User: How can an antibody grip a helix that mixes oily side chains with charged and polar ones? The target is a bacterial DUF4288 domain-containing protein.

Target sequence: MTFYVAVIVYEFSSNAPQYQPLYREDFVLIKAFSEEDAQMKALQKAKLEETFYNNEKGEKINIILKKVVDVQPILSENFENGTDIYTRHFYNYQAYNSFELLSSEEI

Starting heavy-chain and light-chain variable domains: VH: EVQLVESGGGLIQPGGSLRLSCSASEFDENVPYMTWVRQAPGKGLEWVSIIDRIDRTYYADSVKGRFSISRDDSRNTLYLQMNSLRAEDTAVYYCARADYNDDDWLPGFPLSIWGQGTMVTVSS VL: QSALTQPPSASGSPGQSVTISCTGTRSDIGRGNYISWYQQHPGKAPKLIISEYDKRPSGVPARFSGSKSGNRASLTVSGLQTEDEADYYCSSGNDKLEFYVFGTGTKVTVL

In silico complex, binder last:
Amino acid sequence: MTFYVAVIVYEFSSNAPQYQPLYREDFVLIKAFSEEDAQMKALQKAKLEETFYNNEKGEKINIILKKVVDVQPILSENFENGTDIYTRHFYNYQAYNSFELLSSEEI
Amino acid sequence: EVQLVESGGGLIQPGGSLRLSCSASEFDENVPYMTWVRQAPGKGLEWVSIIDRIDRTYYADSVKGRFSISRDDSRNTLYLQMNSLRAEDTAVYYCARADYNDDDWLPGFPLSIWGQGTMVTVSS
Amino acid sequence: QSALTQPPSASGSPGQSVTISCTGTRSDIGRGNYISWYQQHPGKAPKLIISEYDKRPSGVPARFSGSKSGNRASLTVSGLQTEDEADYYCSSGNDKLEFYVFGTGTKVTVL
């Protein structure tokens, strides 16, 4: 078996008229025999996490799978200081910068 | 130990209605799915319906539009409302679920916990 | 409604091995579906004996084993005992957990 990283996005939504949908992106470790097995397990893990809760205003908030964005083998199984876990490549840094709020601040 | 107990079966004429109940010894927030499976006398197992944690429901084609699954977490009870019953609905009806925890879930969510079943007979 | 195909019967003498196949279409077994196996004695509820093709739940005897090859799953009962005489069903669900599909069932007879 090999470890994979699944990138999973959930949507928080409500029928309440003023509720603004919220999204959560999880990076999930999946143990599997193959990439196909990992994709299935990632989807089933995501479905297991679907639930609801009532917020302080009494609104019912559903947490629903939006998308399994990516599933890849982890880059290393030796977890030491500086170990890479997950990598993605993309084009158009300006689009990335507009989306990622953390990138607007210096670390 | 989780136990499931079905009730509400009986003899009914075609076109009639019955409501089955499935009482669980415990419901918790981690039970994502509950299901009904039926078995006609001398026949195999047939999946009937499933309900998830957020009350989305799914049905076998043979029962769509006639059966309705629901759950009441405050009473630890699963229901199957059966309307417009037909002779081919004659079966033992089981409720079932997976047994799991957050750290040790099983892919495919196998049905490890079954009730004893309740008999529904549709006959004129 | 689709079903997984199993042989209607299988038999063996005490101590022998019996293997039951479970086959479906590509959407039922092939890509991405997990197979479970259930044992059912007359008048009793089904009991889970194998999950994820080959995982044996606690309390299930080691003589029960499962395997997968392509879009075929198999249950093997080795060292057959008289109490193994029962009906056996395979099952699968889709990856969205929206339904289950059961096999046609296999009656195992101990001679």
């Amino acid at each position: 078996m090999t470890f994979y990283v699944a990138v999973i996005v959930y949507e928080f939504s409500s029928n309440a008229p003023q509720y603004q949908p919220l999204y959560r992106e999880d990076f999930v470790l999946i143990k599997a025999f193959s990439e196909e097995d990992a994709q299935m397990k990632a989807l089933q893990k995501a479905k297991l996490e679907e639930t609801f809760y009532n917020n302080e205003k009494g609104e019912k908030i559903n947490i629903i799978l939006k998308k399994v964005v990516d599933v890849q083998p982890i880059l290393s199984e030796n977890f030491e200081n500086g170990t890479d876990i997950y990598t993605r490549h993309f084009y158009n840094y300006q689009a990335y910068n507009s989306f990622e709020l953390l990138s607007s601040e210096e670390i | 130990e989780v136990q499931l107990v079905e009730s509400g079966g009986g003899l009914i004429q075609p076109g009639g209605s019955l409501r089955l109940s499935c009482s669980a010894s415990e419901f918790d927030e981690n039970v994502p799915y509950m299901t009904w499976v039926r078995q006609a006398p001398g026949k195999g197992l047939e999946w009937v319906s499933i309900i998830d944690r957020i009350d989305r429901t799914y049905y076998a084609d043979s029962v769509k539009g006639r059966f309705s699954i629901s759950r009441d977490d405050s009473r630890n009870t699963l229901y199957l409302q059966m309307n417009s019953l037909r002779a081919e609905d004659t079966a033992v009806y089981y409720c079932a679920r997976a047994d799991y925890n957050d750290d040790d879930w099983l892919p495919g969510f196998p049905l490890s916990i079954w009730g004893q079943g309740t008999m529904v007979t549709v006959s004129s | 409604q689709s079903a997984l195909t199993q042989p209607p019967s299988a038999s063996g003498s005490p101590g022998q091995s019996v293997t039951i196949s479970c086959t479906g279409t590509r959407s039922d077994i092939g890509r991405g579906n997990y197979i479970s196996w259930y044992q059912q004695h007359p008048g009793k509820a089904p009991k889970l004996i194998i999950s994820e093709y080959d995982k044996r739940p606690s309390g299930v005897p080691a003589r029960f084993s499962g395997s997968k090859s392509g879009n075929r799953a198999s249950l093997t009962v080795s060292g057959l005992q008289t109490e193994d005489e029962a009906d056996y069903y395979c099952s699968s669900g889709n990856d969205k957990l929206e339904f289950y599909v059961f096999g046609t069932g296999t009656k195992v007879t101990v001679l």

Advisor: It has to cover the oily patches while leaving polar groups with partners or water. Every structure here is modeled, so each effect on binding is a prediction. Numbering is sequential along each chain.

Initially, the light chain meets the target helix around E36, D37 and M40, while heavy-chain CDR-H3 lies over K41, Q44 and L48. CDR-H2 reaches the target's E50 and the strands beyond. Each mutant is compared with the template, the best design so far.

User: What does heavy-chain T57A+P107L do?

Advisor: It is predicted to be harmless but no improvement, so the template stays. Position 57 in CDR-H2 has no steady contact either way. In CDR-H3, proline rests on target K41, and leucine reaches Q44 too. Meanwhile, heavy-chain Y100 leaves target L48 and light-chain E52 loses its salt bridge to K41, possibly offsetting the added contact.

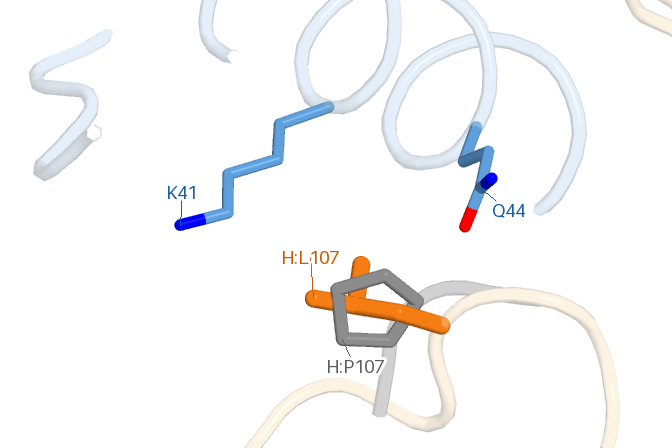
Heavy-chain P107L beside target K41 and Q44, with the old side chain gray, the new one orange and target residues blue. Throughout, dashed lines are the polar contacts of just the one model drawn; the text goes by what most predictions agree on, which may be fewer bonds.

User: And heavy-chain Y100N + light-chain D95F?

Advisor: This mutant is expected to be a far weaker binder. In the template, Y100 in CDR-H3 covers target L48, and D95 in CDR-L3 lies against M40 and L43. The mutant has no reliable placement on the target, so its contacts cannot be read, and neither edit can be singled out.

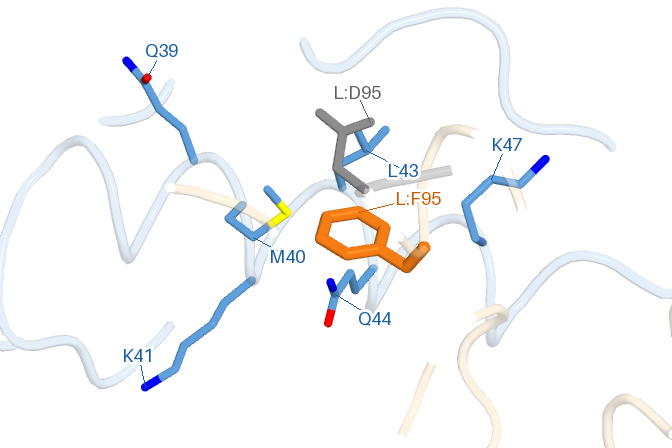
Light-chain D95F, overlaid on the earlier pose, near target M40, L43, Q44 and K47.

User: What about heavy-chain E29F + light-chain G93M?

Advisor: The pair is predicted to be very helpful and becomes the template. Neither position, in CDR-H1 and CDR-L3 respectively, touches the target steadily before or after. Elsewhere, light-chain L97 gains contact with target M40 and L43, and heavy-chain L106 gains a backbone hydrogen bond to Q44. Heavy-chain I54 leaves target F52, and heavy-chain W105 leaves K41 and K45. The larger hydrophobic side chains may reshape the loops, though their separate contributions are unknown.

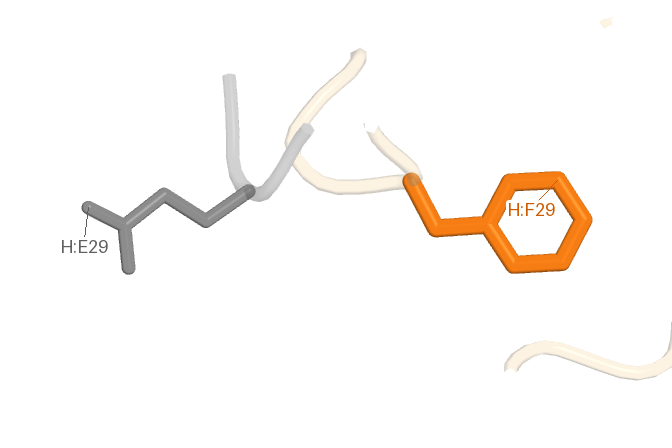
Heavy-chain E29F, with the old binder overlaid on the new pose and no target residue close enough to draw.

User: How does light-chain G32Y+K96D fare?

Advisor: Binding is expected to be about unchanged. Tyrosine in CDR-L1 settles against target E36 and M40, which glycine only grazes. In CDR-L3, lysine brushes target L43 and K47, and aspartate brushes only K47. Heavy-chain W105 gains a hydrogen bond to target Q44 as heavy-chain L106 loses one. The extra coverage brings no net benefit, and the edits are dropped.

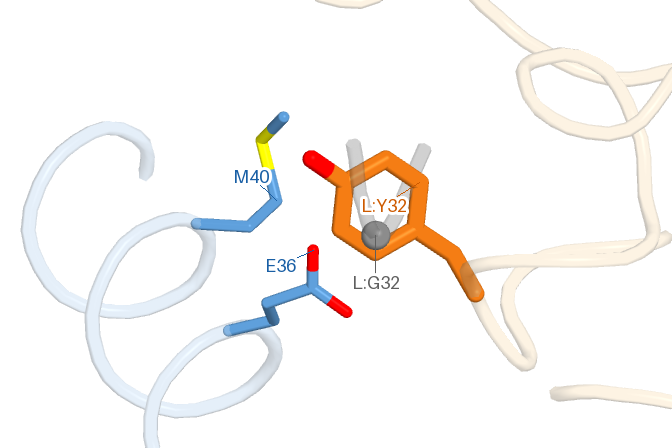
Light-chain G32Y beside target E36 and M40.

User: What happens with heavy-chain G108R + light-chain N33L?

Advisor: Together they are predicted to be very harmful. Leucine in CDR-L1 lies against target M40 more fully than asparagine does. However, G108 in CDR-H3 makes a backbone hydrogen bond to target Q44, whereas arginine has no steady contact, and heavy-chain L106 loses its bond too. Disruption of that loop is plausible, but this pair cannot establish it.

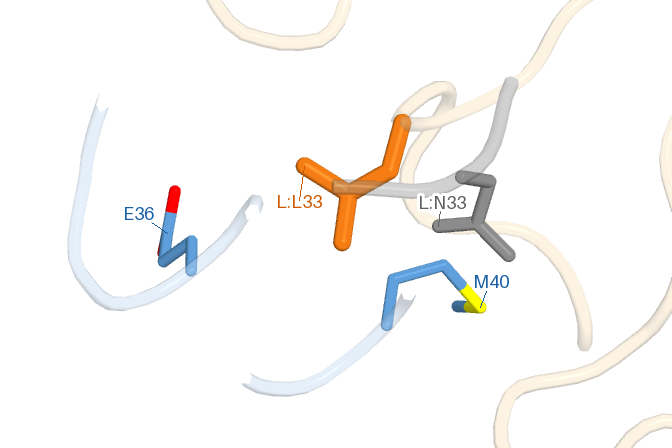
Light-chain N33L beside target E36 and M40.

User: And light-chain L97K alone?

Advisor: It is predicted to be harmless, and the template stands. This CDR-L3 leucine touches target M40, L43, Q44 and K47, while lysine holds none of them steadily. Heavy-chain I54, W105 and P107 gain contacts with target F52, K45 and K41 respectively, which may compensate. Even a well-placed leucine can apparently be dispensable.

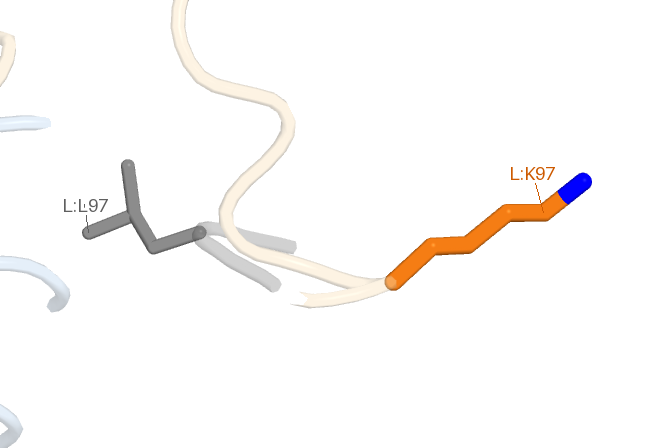
Light-chain L97K, with the old binder overlaid on the new pose and no target residue close enough to draw.

User: What about light-chain G30V+K96R?

Advisor: The mutant is expected to be neither a stronger nor a weaker binder, and is set aside. Valine in CDR-L1 loses glycine's faint contact with target E36. Arginine keeps lysine's charge and its glancing contact with target L43 and K47. Both positions seem peripheral, consistent with aspartate also being tolerated at light-chain 96.

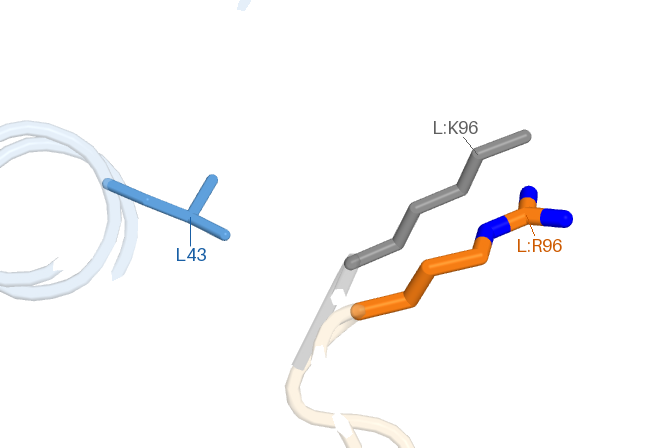
Light-chain K96R beside target L43.

User: How does heavy-chain R56Y+G108H turn out?

Advisor: A much weaker binder is expected. The template's R56 in CDR-H2 forms a salt bridge with target E50, despite sitting near the positive K47. Tyrosine removes that charge, while histidine adds bulk where G108 bonds to target Q44. Either could matter, but the model finds no trustworthy binding arrangement to inspect.

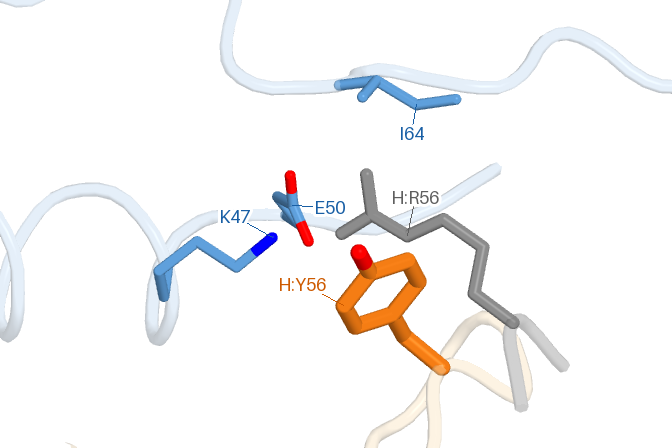
Heavy-chain R56Y near target K47, E50 and I64.

User: And heavy-chain D52Y + light-chain R31L?

Advisor: This combination is predicted to be harmful. D52 in CDR-H2 sits near the like-charged target E50, and tyrosine removes that repulsion without making a steady contact. In CDR-L1, arginine skims target E36 and M40, and leucine only E36. Light-chain L97 leaves target M40 while the heavy chain gains contacts elsewhere. These shifts do not clearly explain the decline.

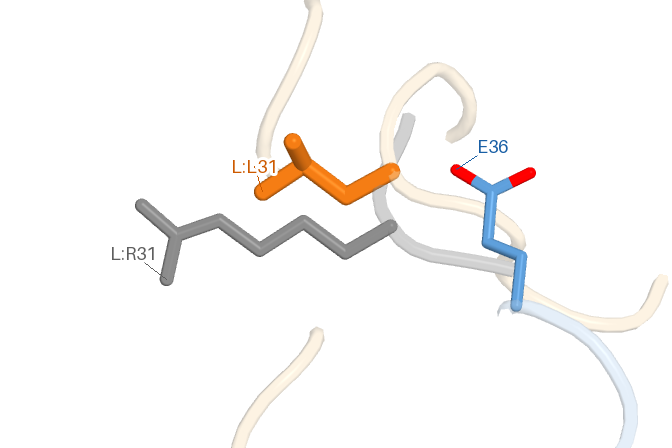
Light-chain R31L beside target E36.

User: What does heavy-chain G108R do by itself?

Advisor: It is predicted to be very harmful. The backbone bonds from heavy-chain 106 and 108 to target Q44 disappear again, and new contacts from heavy-chain W105, L106 and P107 do not make up for it. This edit is therefore sufficient for a large loss. Glycine probably permits a close approach or backbone bend that bulkier residues cannot, which also fits the histidine mutant.

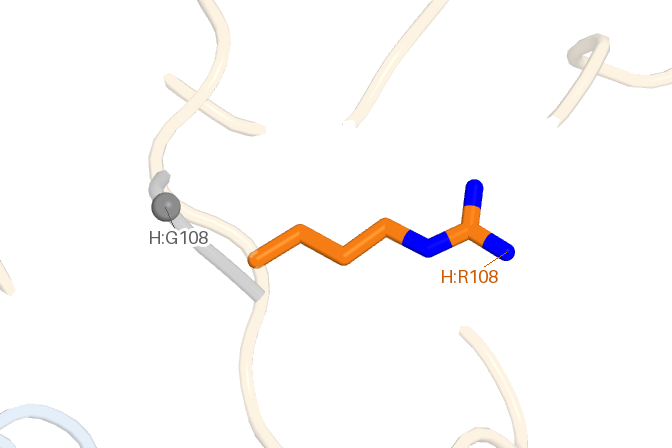
Heavy-chain G108R, with the old binder overlaid on the new pose and no target residue close enough to draw.

User: What about light-chain R31N+G32A?

Advisor: Both together are predicted to be harmless, leaving the template in place. These CDR-L1 positions lose their marginal contacts with target E36 and M40, while heavy-chain W105 gains contacts with K41, Q44 and K45. This edge of the interface appears to contribute little.

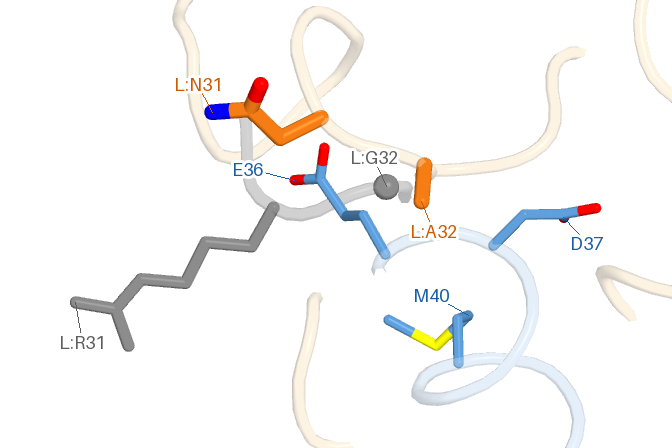
Light-chain R31N+G32A near target E36, D37 and M40.

User: And heavy-chain L106H+F109L?

Advisor: The expected effect is neutral, so neither edit is kept. In CDR-H3, histidine loses L106's backbone bond to target Q44. Leucine at 109 gives up phenylalanine's contact with Q44 but still covers target L48, which heavy-chain Y33 now touches too. Keeping that oily side chain covered may be enough.

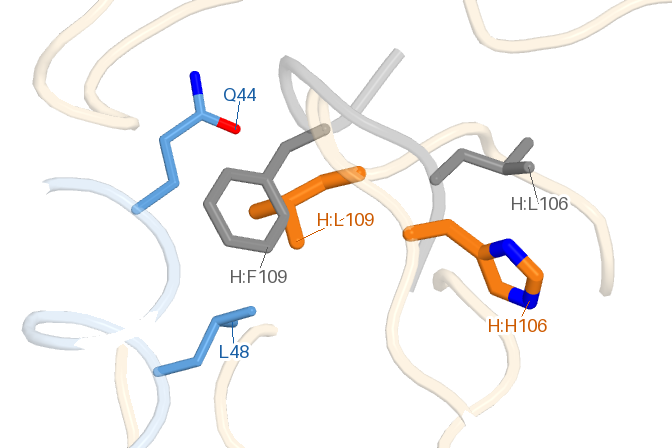
Heavy-chain L106H+F109L beside target Q44 and L48.

User: What does heavy-chain P107L do alone on this template?

Advisor: It is expected to give a stronger binder, and it becomes the template. Proline here only grazes target Q44, whereas leucine lies against K41 and Q44, and heavy-chain W105 regains K41. Leucine plausibly suits the carbon stems of these polar side chains. Its earlier neutral result involved both T57A and a different template, so either could account for the difference.

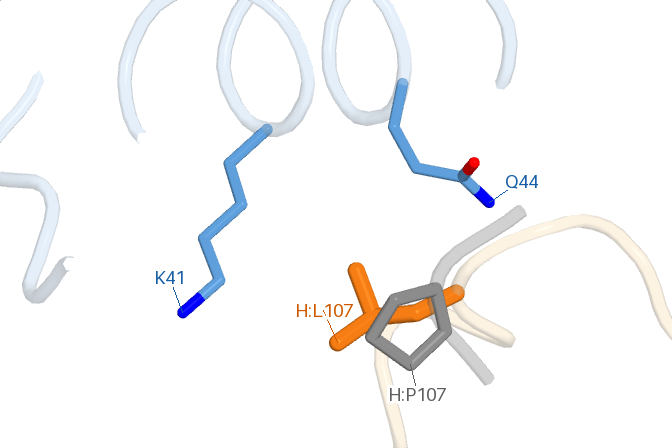
Heavy-chain P107L beside target K41 and Q44.

User: How about heavy-chain I54Y + light-chain R31N?

Advisor: This mutant is expected to be a far weaker binder. Isoleucine in CDR-H2 rests on target T51 and I64. Tyrosine keeps those contacts and adds hydrogen bonds to the E50 and T51 backbone, but heavy-chain R53, W105 and F109 lose contact with target T51, K41 and K47 respectively. Light-chain 31 skims E36 and M40 either way. Since R31N is tolerated in another pairing, the ring may be displacing its neighbors, though I54Y is never isolated.

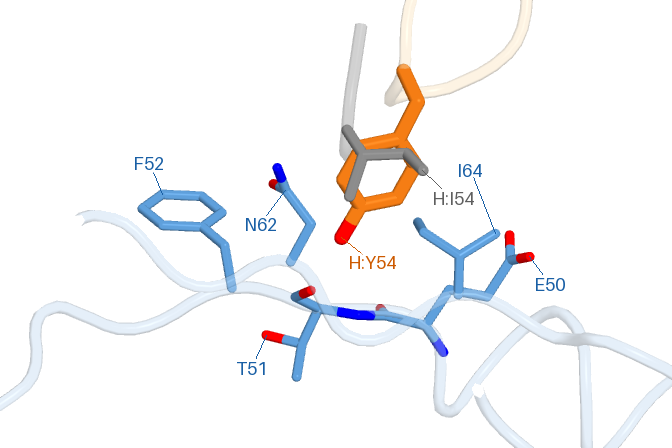
Heavy-chain I54Y among target E50, T51, F52, N62 and I64.

User: And light-chain R26Q?

Advisor: It is predicted to be harmless, and the template stays. The CDR-L1 arginine forms a salt bridge with target E36, which glutamine only brushes. That bridge seems to add little, perhaps because water competes for both charges.

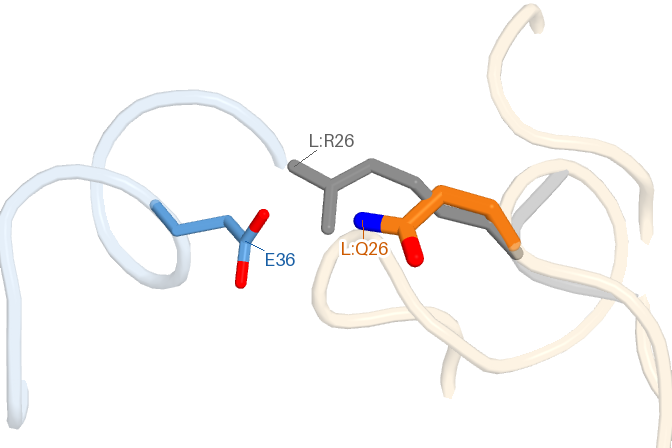
Light-chain R26Q beside target E36.

User: Which design comes out best?

Advisor: The one carrying heavy-chain E29F+P107L and light-chain G93M. It is expected to be a far stronger binder than the start, with moderate confidence in its modeled interface.

Final sequences: VH: EVQLVESGGGLIQPGGSLRLSCSASEFDFNVPYMTWVRQAPGKGLEWVSIIDRIDRTYYADSVKGRFSISRDDSRNTLYLQMNSLRAEDTAVYYCARADYNDDDWLLGFPLSIWGQGTMVTVSS VL: QSALTQPPSASGSPGQSVTISCTGTRSDIGRGNYISWYQQHPGKAPKLIISEYDKRPSGVPARFSGSKSGNRASLTVSGLQTEDEADYYCSSMNDKLEFYVFGTGTKVTVL

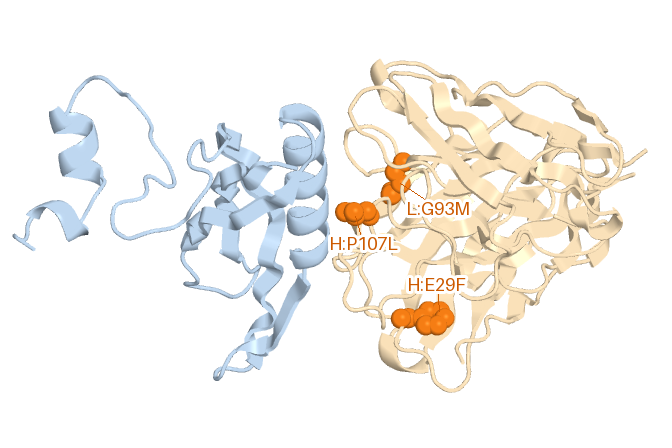
The final complex, with the target pale blue, the binder pale orange and side chains that differ from the start as orange spheres.

User: What does this target want from a binder?

Advisor: The predictions favor a CDR-H3 backbone close enough to hydrogen-bond with target Q44. That means glycine at heavy-chain 108, flanked by hydrophobic side chains: W105 and L107 over target K41, and phenylalanine or leucine at 109 over L48. In CDR-H2, the favored design keeps I54 on target T51 and I64, R53 bonded to the target backbone, and R56 paired with E50. Light-chain Y34 bonds to target D37 and covers M40. Heavy-chain F29 and light-chain M93 are favored as a pair, apparently for indirect support.

Light-chain contacts with target E36 look negotiable, as do light-chain 96 and 97. The predictions argue most clearly against bulk at heavy-chain 108 and, from paired edits only, against tyrosine at heavy-chain 52, 54 or 56 and against heavy-chain Y100N with light-chain D95F.